The target is a DUF1844 domain-containing protein.

Target sequence: MAEGAVPTEQELLESLDRIGVADVLVQALATTASIGFRRVSADTRDLPQVRLAIEALRALEPVLRESGADEAVVRDLEQARMNLQLAYAKAVTEHEQQPSDDGV

Starting minibinder: SSENLSPEELREFIKRFFEGQREIGEAILKDQESSDESNEPAIEFMIKMVKYNERRLEAFLSA

Co-folded model of the target and the binder:
Amino acid sequence: MAEGAVPTEQELLESLDRIGVADVLVQALATTASIGFRRVSADTRDLPQVRLAIEALRALEPVLRESGADEAVVRDLEQARMNLQLAYAKAVTEHEQQPSDDGV
Amino acid sequence: SSENLSPEELREFIKRFFEGQREIGEAILKDQESSDESNEPAIEFMIKMVKYNERRLEAFLSA
Repeated sequence: MAEGAVPTEQELLESLDRIGVADVLVQALATTASIGFRRVSADTRDLPQVRLAIEALRALEPVLRESGADEAVVRDLEQARMNLQLAYAKAVTEHEQQPSDDGV
Repeated sequence: SSENLSPEELREFIKRFFEGQREIGEAILKDQESSDESNEPAIEFMIKMVKYNERRLEAFLSA
């Protein structure tokens, strides 16, 4: 665009208005869910982190829905939470079934 | 500096925020894809979120 023209503070702030609170929350929740999926996996399991991710998604999904965020994105986050909940339940069951000593 | 970001520095900070989130998602996605215990719904979700991230960053930068 205009060479040598540095945006004024006002122009940059108006550009930032194209990024709403919902955009920031979507990014944070997407990362949260992705970390949750990593932490539910057997190799890198950390079930308290999975539960925290589920709780964060559950708490903030209504905020996103009311914010006017893209409905498809909100549904994707909801589905991720539900998949995390299923994987979490399976992981908990696997942990309870692991022998800790001379059991079978 | 962290005390007073110029408009140019603030724009760069926002750009790096989106890039950082995408990089995290891409790293986890790659690890999940190579895992013996692949989770197809998780992989599909992460692909969608990486693409969404790219579209939002592009919208921010192109104005």

Every structure and binding outcome here is a computed prediction, not a measurement.

Round 1 makes two replacements in the binder's second helix, Y52R and A59K. Y52 hydrogen-bonds to target D23 and rests against target V26 and V73, while A59 grazes target R18. With both in place, predicted binding is weaker than for the starting design, so they are dropped. R52 forms a salt bridge with D23 and K59 leans on R18, but binder F17 and Q21 lose their packing against target Q27, which may outweigh those additions.

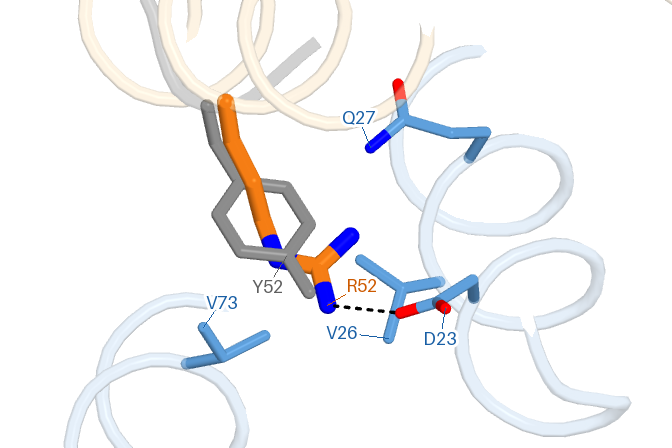
Y52R, with the old side chain in gray, the new one in orange, and target D23, V26, Q27 and V73 in blue. Dashes in these pictures mark polar contacts in a single prediction; only those that persist from model to model count as bonds in the text.

Round 2 tries E8R in the first helix and A63V at the binder's tail. E8 only brushes target L12, as A63 does target S15 and R18. The binder is expected to bind more tightly, making this the best design so far. R8 lightly touches target V6 and L12, and V63 grazes R18, contacts too faint to explain the gain.

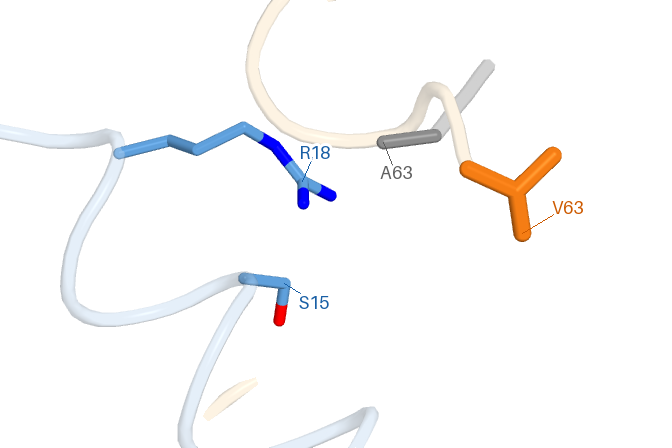
A63V beside target S15 and R18.

Round 3 makes one first-helix replacement, G25V, where glycine has no lasting contact with the target. It is a predicted gain for binding and is kept. V25 just reaches target A30, T31 and S34. It may fill a small gap, and replacing flexible glycine may also steady the helix.

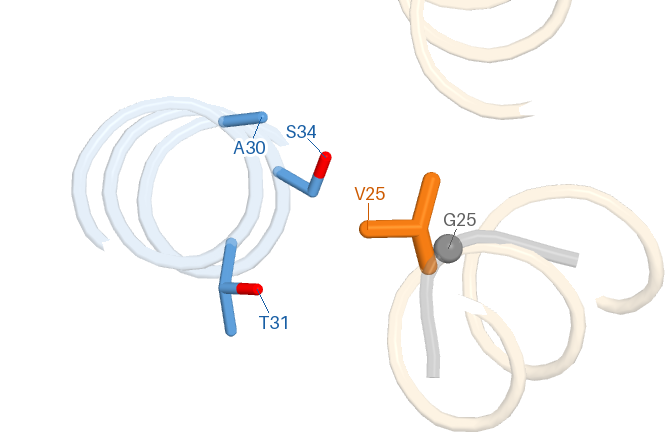
G25V with target A30, T31 and S34.

Round 4 combines I24M in the first helix with P41D, M46L and N53Y in the second. I24 sits against target T31, P41 grazes target N83, M46 meets target S34, and N53 hydrogen-bonds to target Q27. Predicted affinity stands far below that of the best design so far, and the set is discarded. The binder can no longer be placed reliably on the target. A bulky tyrosine might crowd Q27, but any of the four could be responsible.

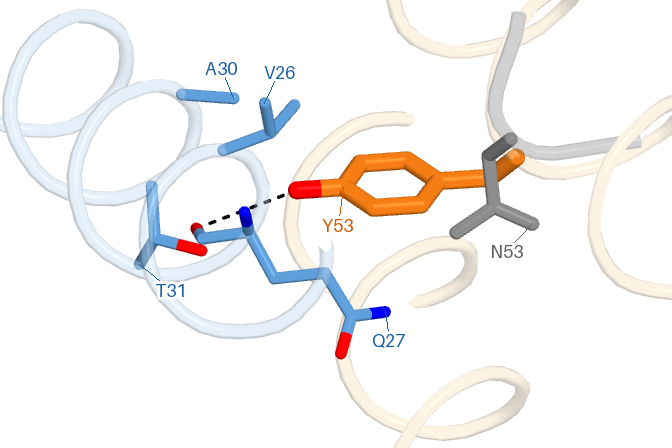
N53Y near target V26, Q27, A30 and T31.

Round 5 brings D31E in the first helix, D36K in the connecting loop, and N53M and F60L in the second helix. D31 forms a salt bridge with target R38, D36 has no regular partner, N53 bonds to target Q27, and F60 lies against target S15 and L16, its backbone bonded to target R18. This variant's modelled binding is on par with the best design so far, which stays. E31 keeps the bridge and adds packing, K36 remains free, and L60 reaches target I19. M53 gives up its hydrogen bond but meets target A30, so small gains and losses may cancel.

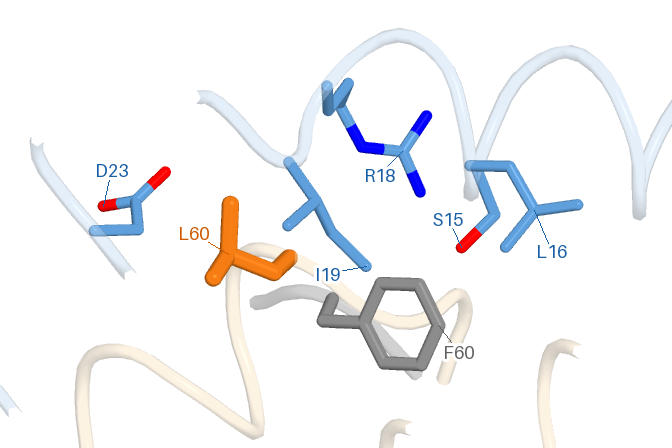
F60L among target S15, L16, R18, I19 and D23.

Round 6 pairs V25S with P41N. V25 lightly touches target A30, T31 and S34, and P41 brushes target N83. With these in place, predicted binding is weaker than for the best design so far, and neither is kept. S25 gains a hydrogen bond to S34, and N41 settles against N83. Perhaps these polar contacts do not repay the cost of shedding water and losing valine's nonpolar surface.

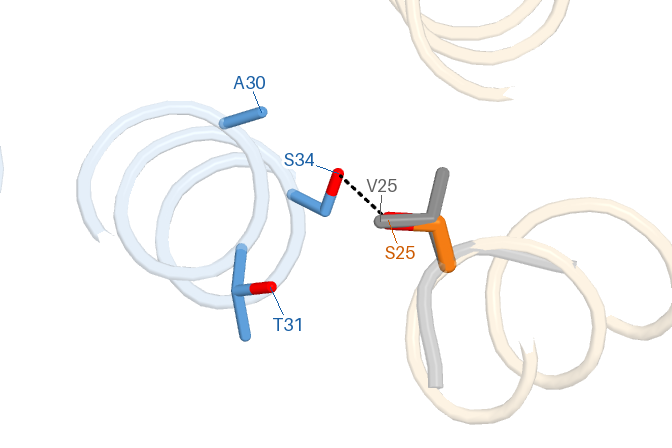
V25S facing target A30, T31 and S34.

Round 7 replaces a phenylalanine in each helix, with F17W and F60D. F17 rests on target V24 and Q27, and F60 on target S15 and L16. The binder is expected to bind about as tightly, so the best design so far is unchanged. W17 keeps the same partners. D60 makes backbone hydrogen bonds to target S15 and R18, though its charge sits near the equally negative target D23. Position 60 may rely more on its backbone than on an aromatic ring.

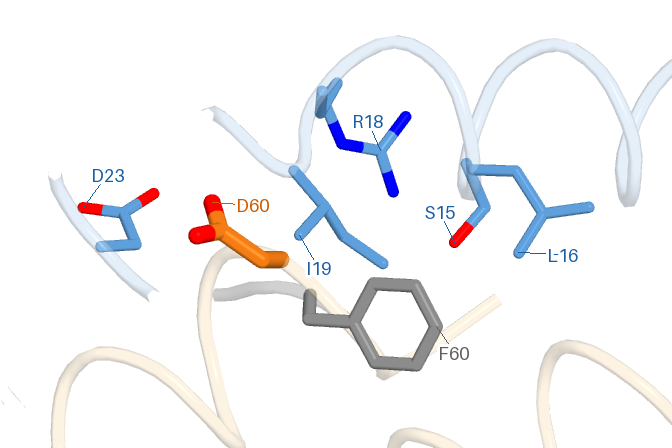
F60D with target S15, L16, R18, I19 and D23.

Round 8 tries Q21N, D31E, P41G and F60L. In the first helix, Q21 touches target Q27 and hydrogen-bonds to target T31, while D31 pairs with target R38. In the second, P41 skims target N83 and F60 lies on target S15 and L16. The set is a predicted gain for binding, and all four carry forward. N21 keeps both contacts with a shorter side chain, E31 adds packing against R38, and L60 nestles against target R18 and I19. Binder V25 now presses on T31, and binder N39 hydrogen-bonds to N83, perhaps helped by a more flexible G41. D31E and F60L brought no net gain in round 5, which hints at Q21N or P41G without isolating either.

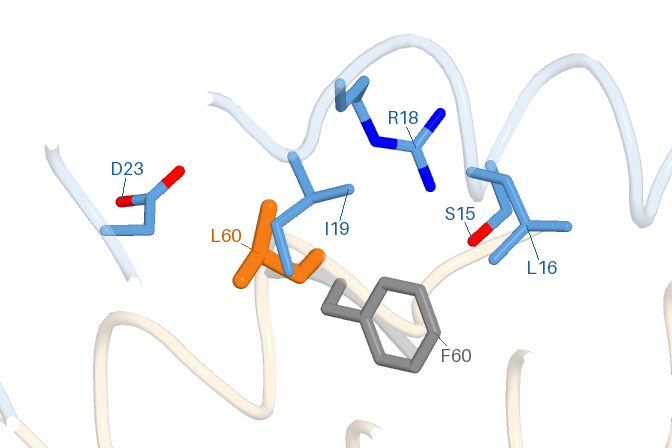
F60L alongside target S15, L16, R18, I19 and D23.

Round 9 introduces R8W, E31M, M46L and V63Y. By now R8 hydrogen-bonds to the backbone of target P7, and V63 rests on target P7 and E11. E31 pairs with target R38, and M46 touches target S34. Computed affinity falls far below that of the best design so far, and the variant is set aside. No trustworthy bound arrangement emerges. Methionine cannot keep the salt bridge, and M46L also featured in round 4, so both are suspects, though unproven.

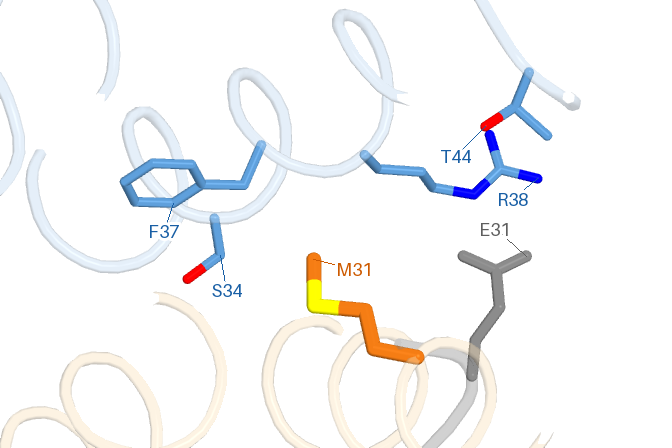
E31M, with the variant overlaid on the earlier design's pose, near target S34, F37, R38 and T44.

Round 10 combines R11F in the first helix with N53M. R11 leans on target L12, and N53 bonds to target Q27. With these in place, predicted binding is about the same as for the best design so far, which is retained. F11 spreads across target L12, S15 and L16, but binder P7 loses L12 and M53 lacks the hydrogen bond, plausibly an even trade.

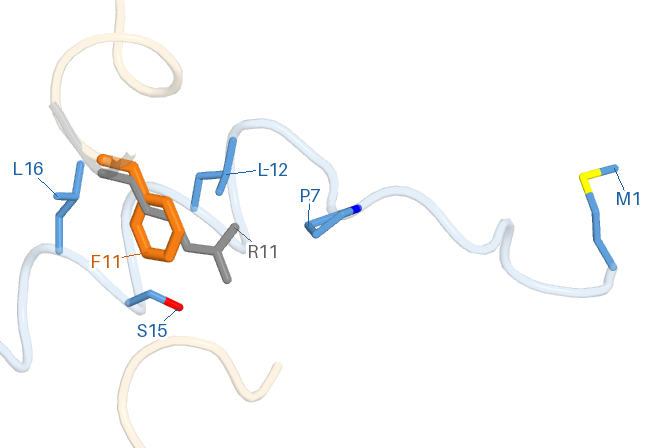
R11F with target M1, P7, L12, S15 and L16.

Round 11 makes R8N and I28K in the first helix. R8 holds target P7 and L12, while I28 fits against target S34, I35 and R38. The binder is expected to bind far less tightly, so both are dropped. N8 loses the backbone bond, and K28 abandons isoleucine's packing to hydrogen-bond with target S41. Binder N21 and I24 also lose hold of target T31. A charge probably suits this snug site poorly, although R8N may share the blame.

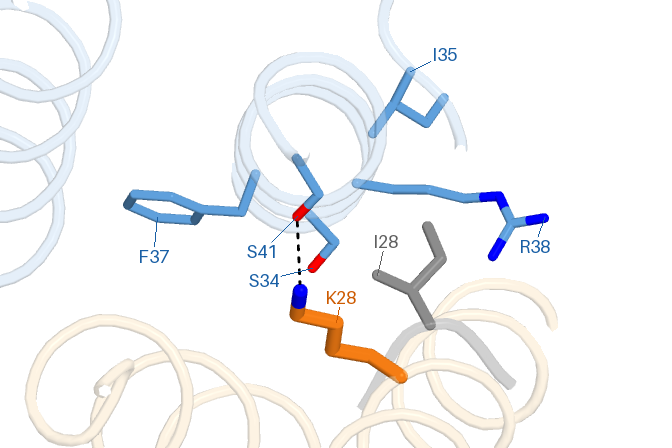
I28K among target S34, I35, F37, R38 and S41.

Round 12 tests L10T, V25F and E31D in the first helix, plus N53K in the second. The old residues contact target L16, T31, R38 and Q27, respectively. The combination is a large predicted loss for binding and is not kept. T10 loses L16, F25 lies on target A30 and S34 instead of T31, and K53 lacks the hydrogen bond, while D31 retains the salt bridge. Binder P7 and R11 shed contacts too, suggesting that the start of the helix loosens.

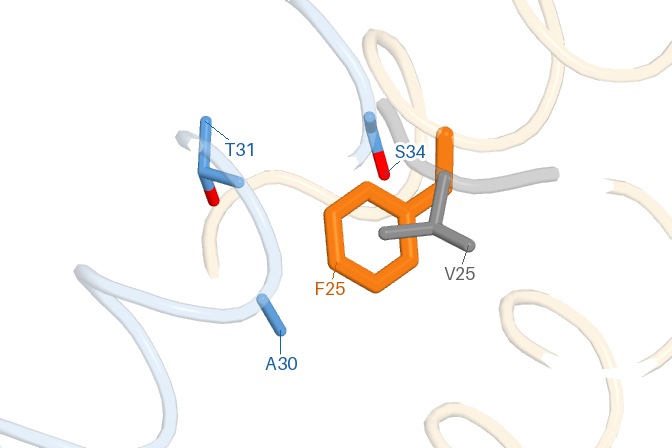
V25F beside target A30, T31 and S34.

Round 13 changes the second helix with A42L and M46H. A42 sits against target F37, and M46 against target S34. Predicted affinity stands below that of the best design so far, which stays. Both new residues keep those partners, and H46 adds a hydrogen bond to S34. Yet binder I14, V25 and N39 lose their contacts with target I19, T31 and N83, so the bulkier pair may nudge the binder out of its fit.

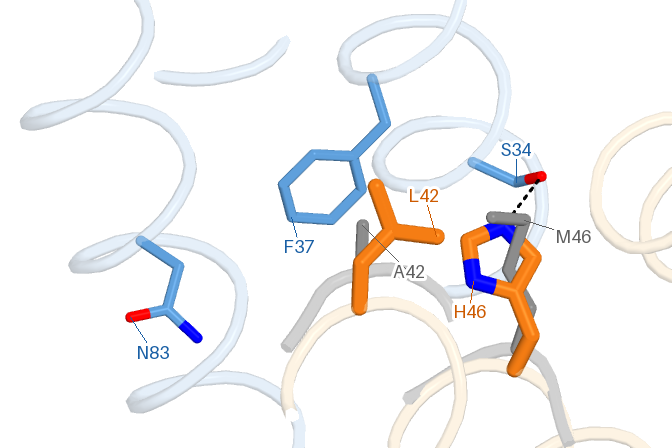
M46H and A42L with target S34, F37 and N83.

Round 14 tries V25I alone, where valine rests on target T31. This variant's modelled binding is on par with the best design so far, so valine remains. I25 lies against target A30, T31 and S34, but the broader contact brings no clear benefit, suggesting that valine already fills enough of the space.

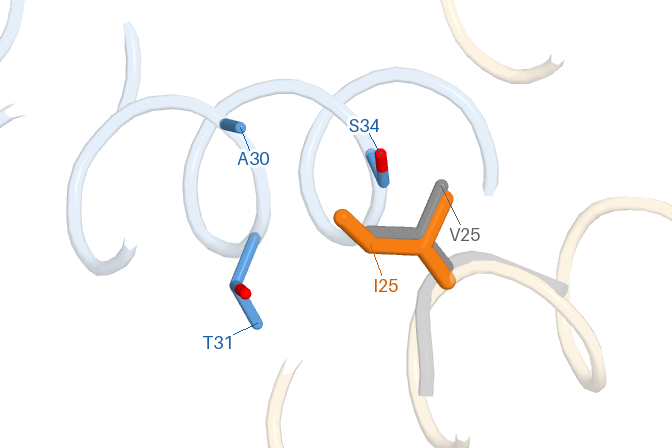
V25I near target A30, T31 and S34.

Round 15 combines N39E in the loop with A42K, F45R and A59G in the second helix. N39 bonds to target N83, A42 touches target F37, and A59 grazes target R18. F45 is surrounded by target A33, F37, D76, L77 and A80. With all four in place, predicted binding is far weaker than for the best design so far, and they are discarded. The binder shifts: E39, R45 and G59 make no lasting contact, K42 only brushes N83, and the salt bridge to target R38 breaks. Putting two positive charges against a largely nonpolar patch is a likely cause.

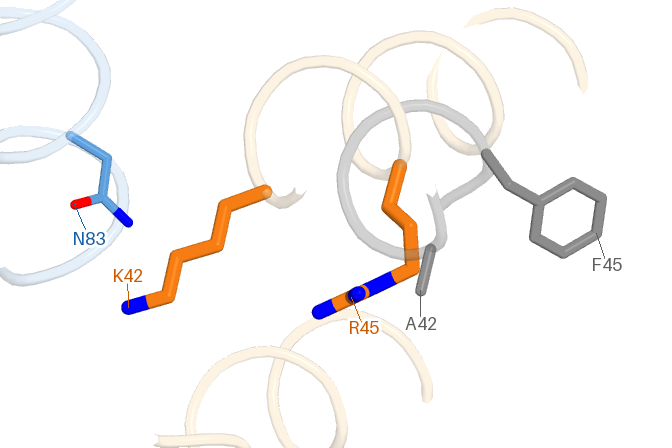
F45R and A42K near target N83, with the old binder overlaid on the new pose.

Round 16 tests N53M by itself, replacing the asparagine that touches and hydrogen-bonds to target Q27. The binder is expected to bind about as tightly, and the replacement is not adopted. M53 rests on target Q27 and A30, so nonpolar packing seems to make up for the missing bond.

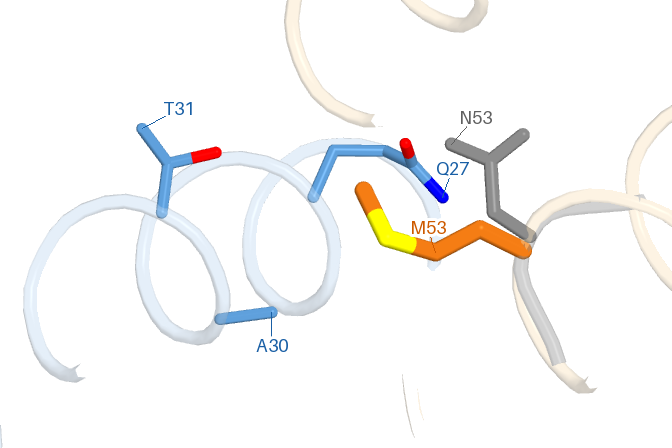
N53M with target Q27, A30 and T31.

The best design overall comes from round 8. It carries E8R, Q21N, G25V, D31E, P41G, F60L and A63V, and is predicted to bind far better than the starting design.

Final sequence: SSENLSPRELREFIKRFFEGNREIVEAILKEQESSDESNEGAIEFMIKMVKYNERRLEALLSV

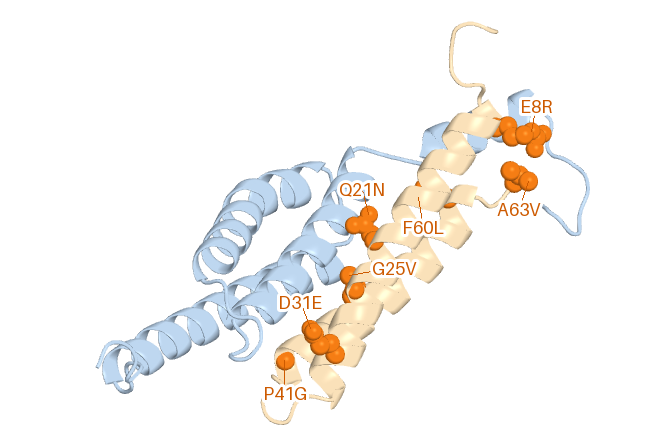
The whole final complex, with the target in pale blue, the binder in pale orange, and side chains that differ from the start as orange spheres.

For this target, the predictions favor a nonpolar face across both binder helices. On the first, L10, I14, F17, I24 and I28 cover target L16, I19, V24, T31 and I35. On the second, A42, F45, M46 and M49 cover the region around target A30, S34 and F37. Binder position 25 does best with valine or isoleucine. Polar partners complete the fit: an acidic residue at binder position 31 for target R38, binder K48 and R56 for target D76 and D23, and hydrogen bonds from binder R8, N21 and N39 to target P7, T31 and N83. Some of these positions were never varied, so their roles rest on modelled contacts alone. Binder position 53 accepts asparagine or methionine, and position 60 appears tolerant.

The predictions disfavor positive charges at binder positions 28, 42 and 45, serine or phenylalanine at 25, and leucine or histidine at 46, though each warning comes from replacements made in groups. They also suggest caution about adding a hydrogen bond or salt bridge when it costs existing packing.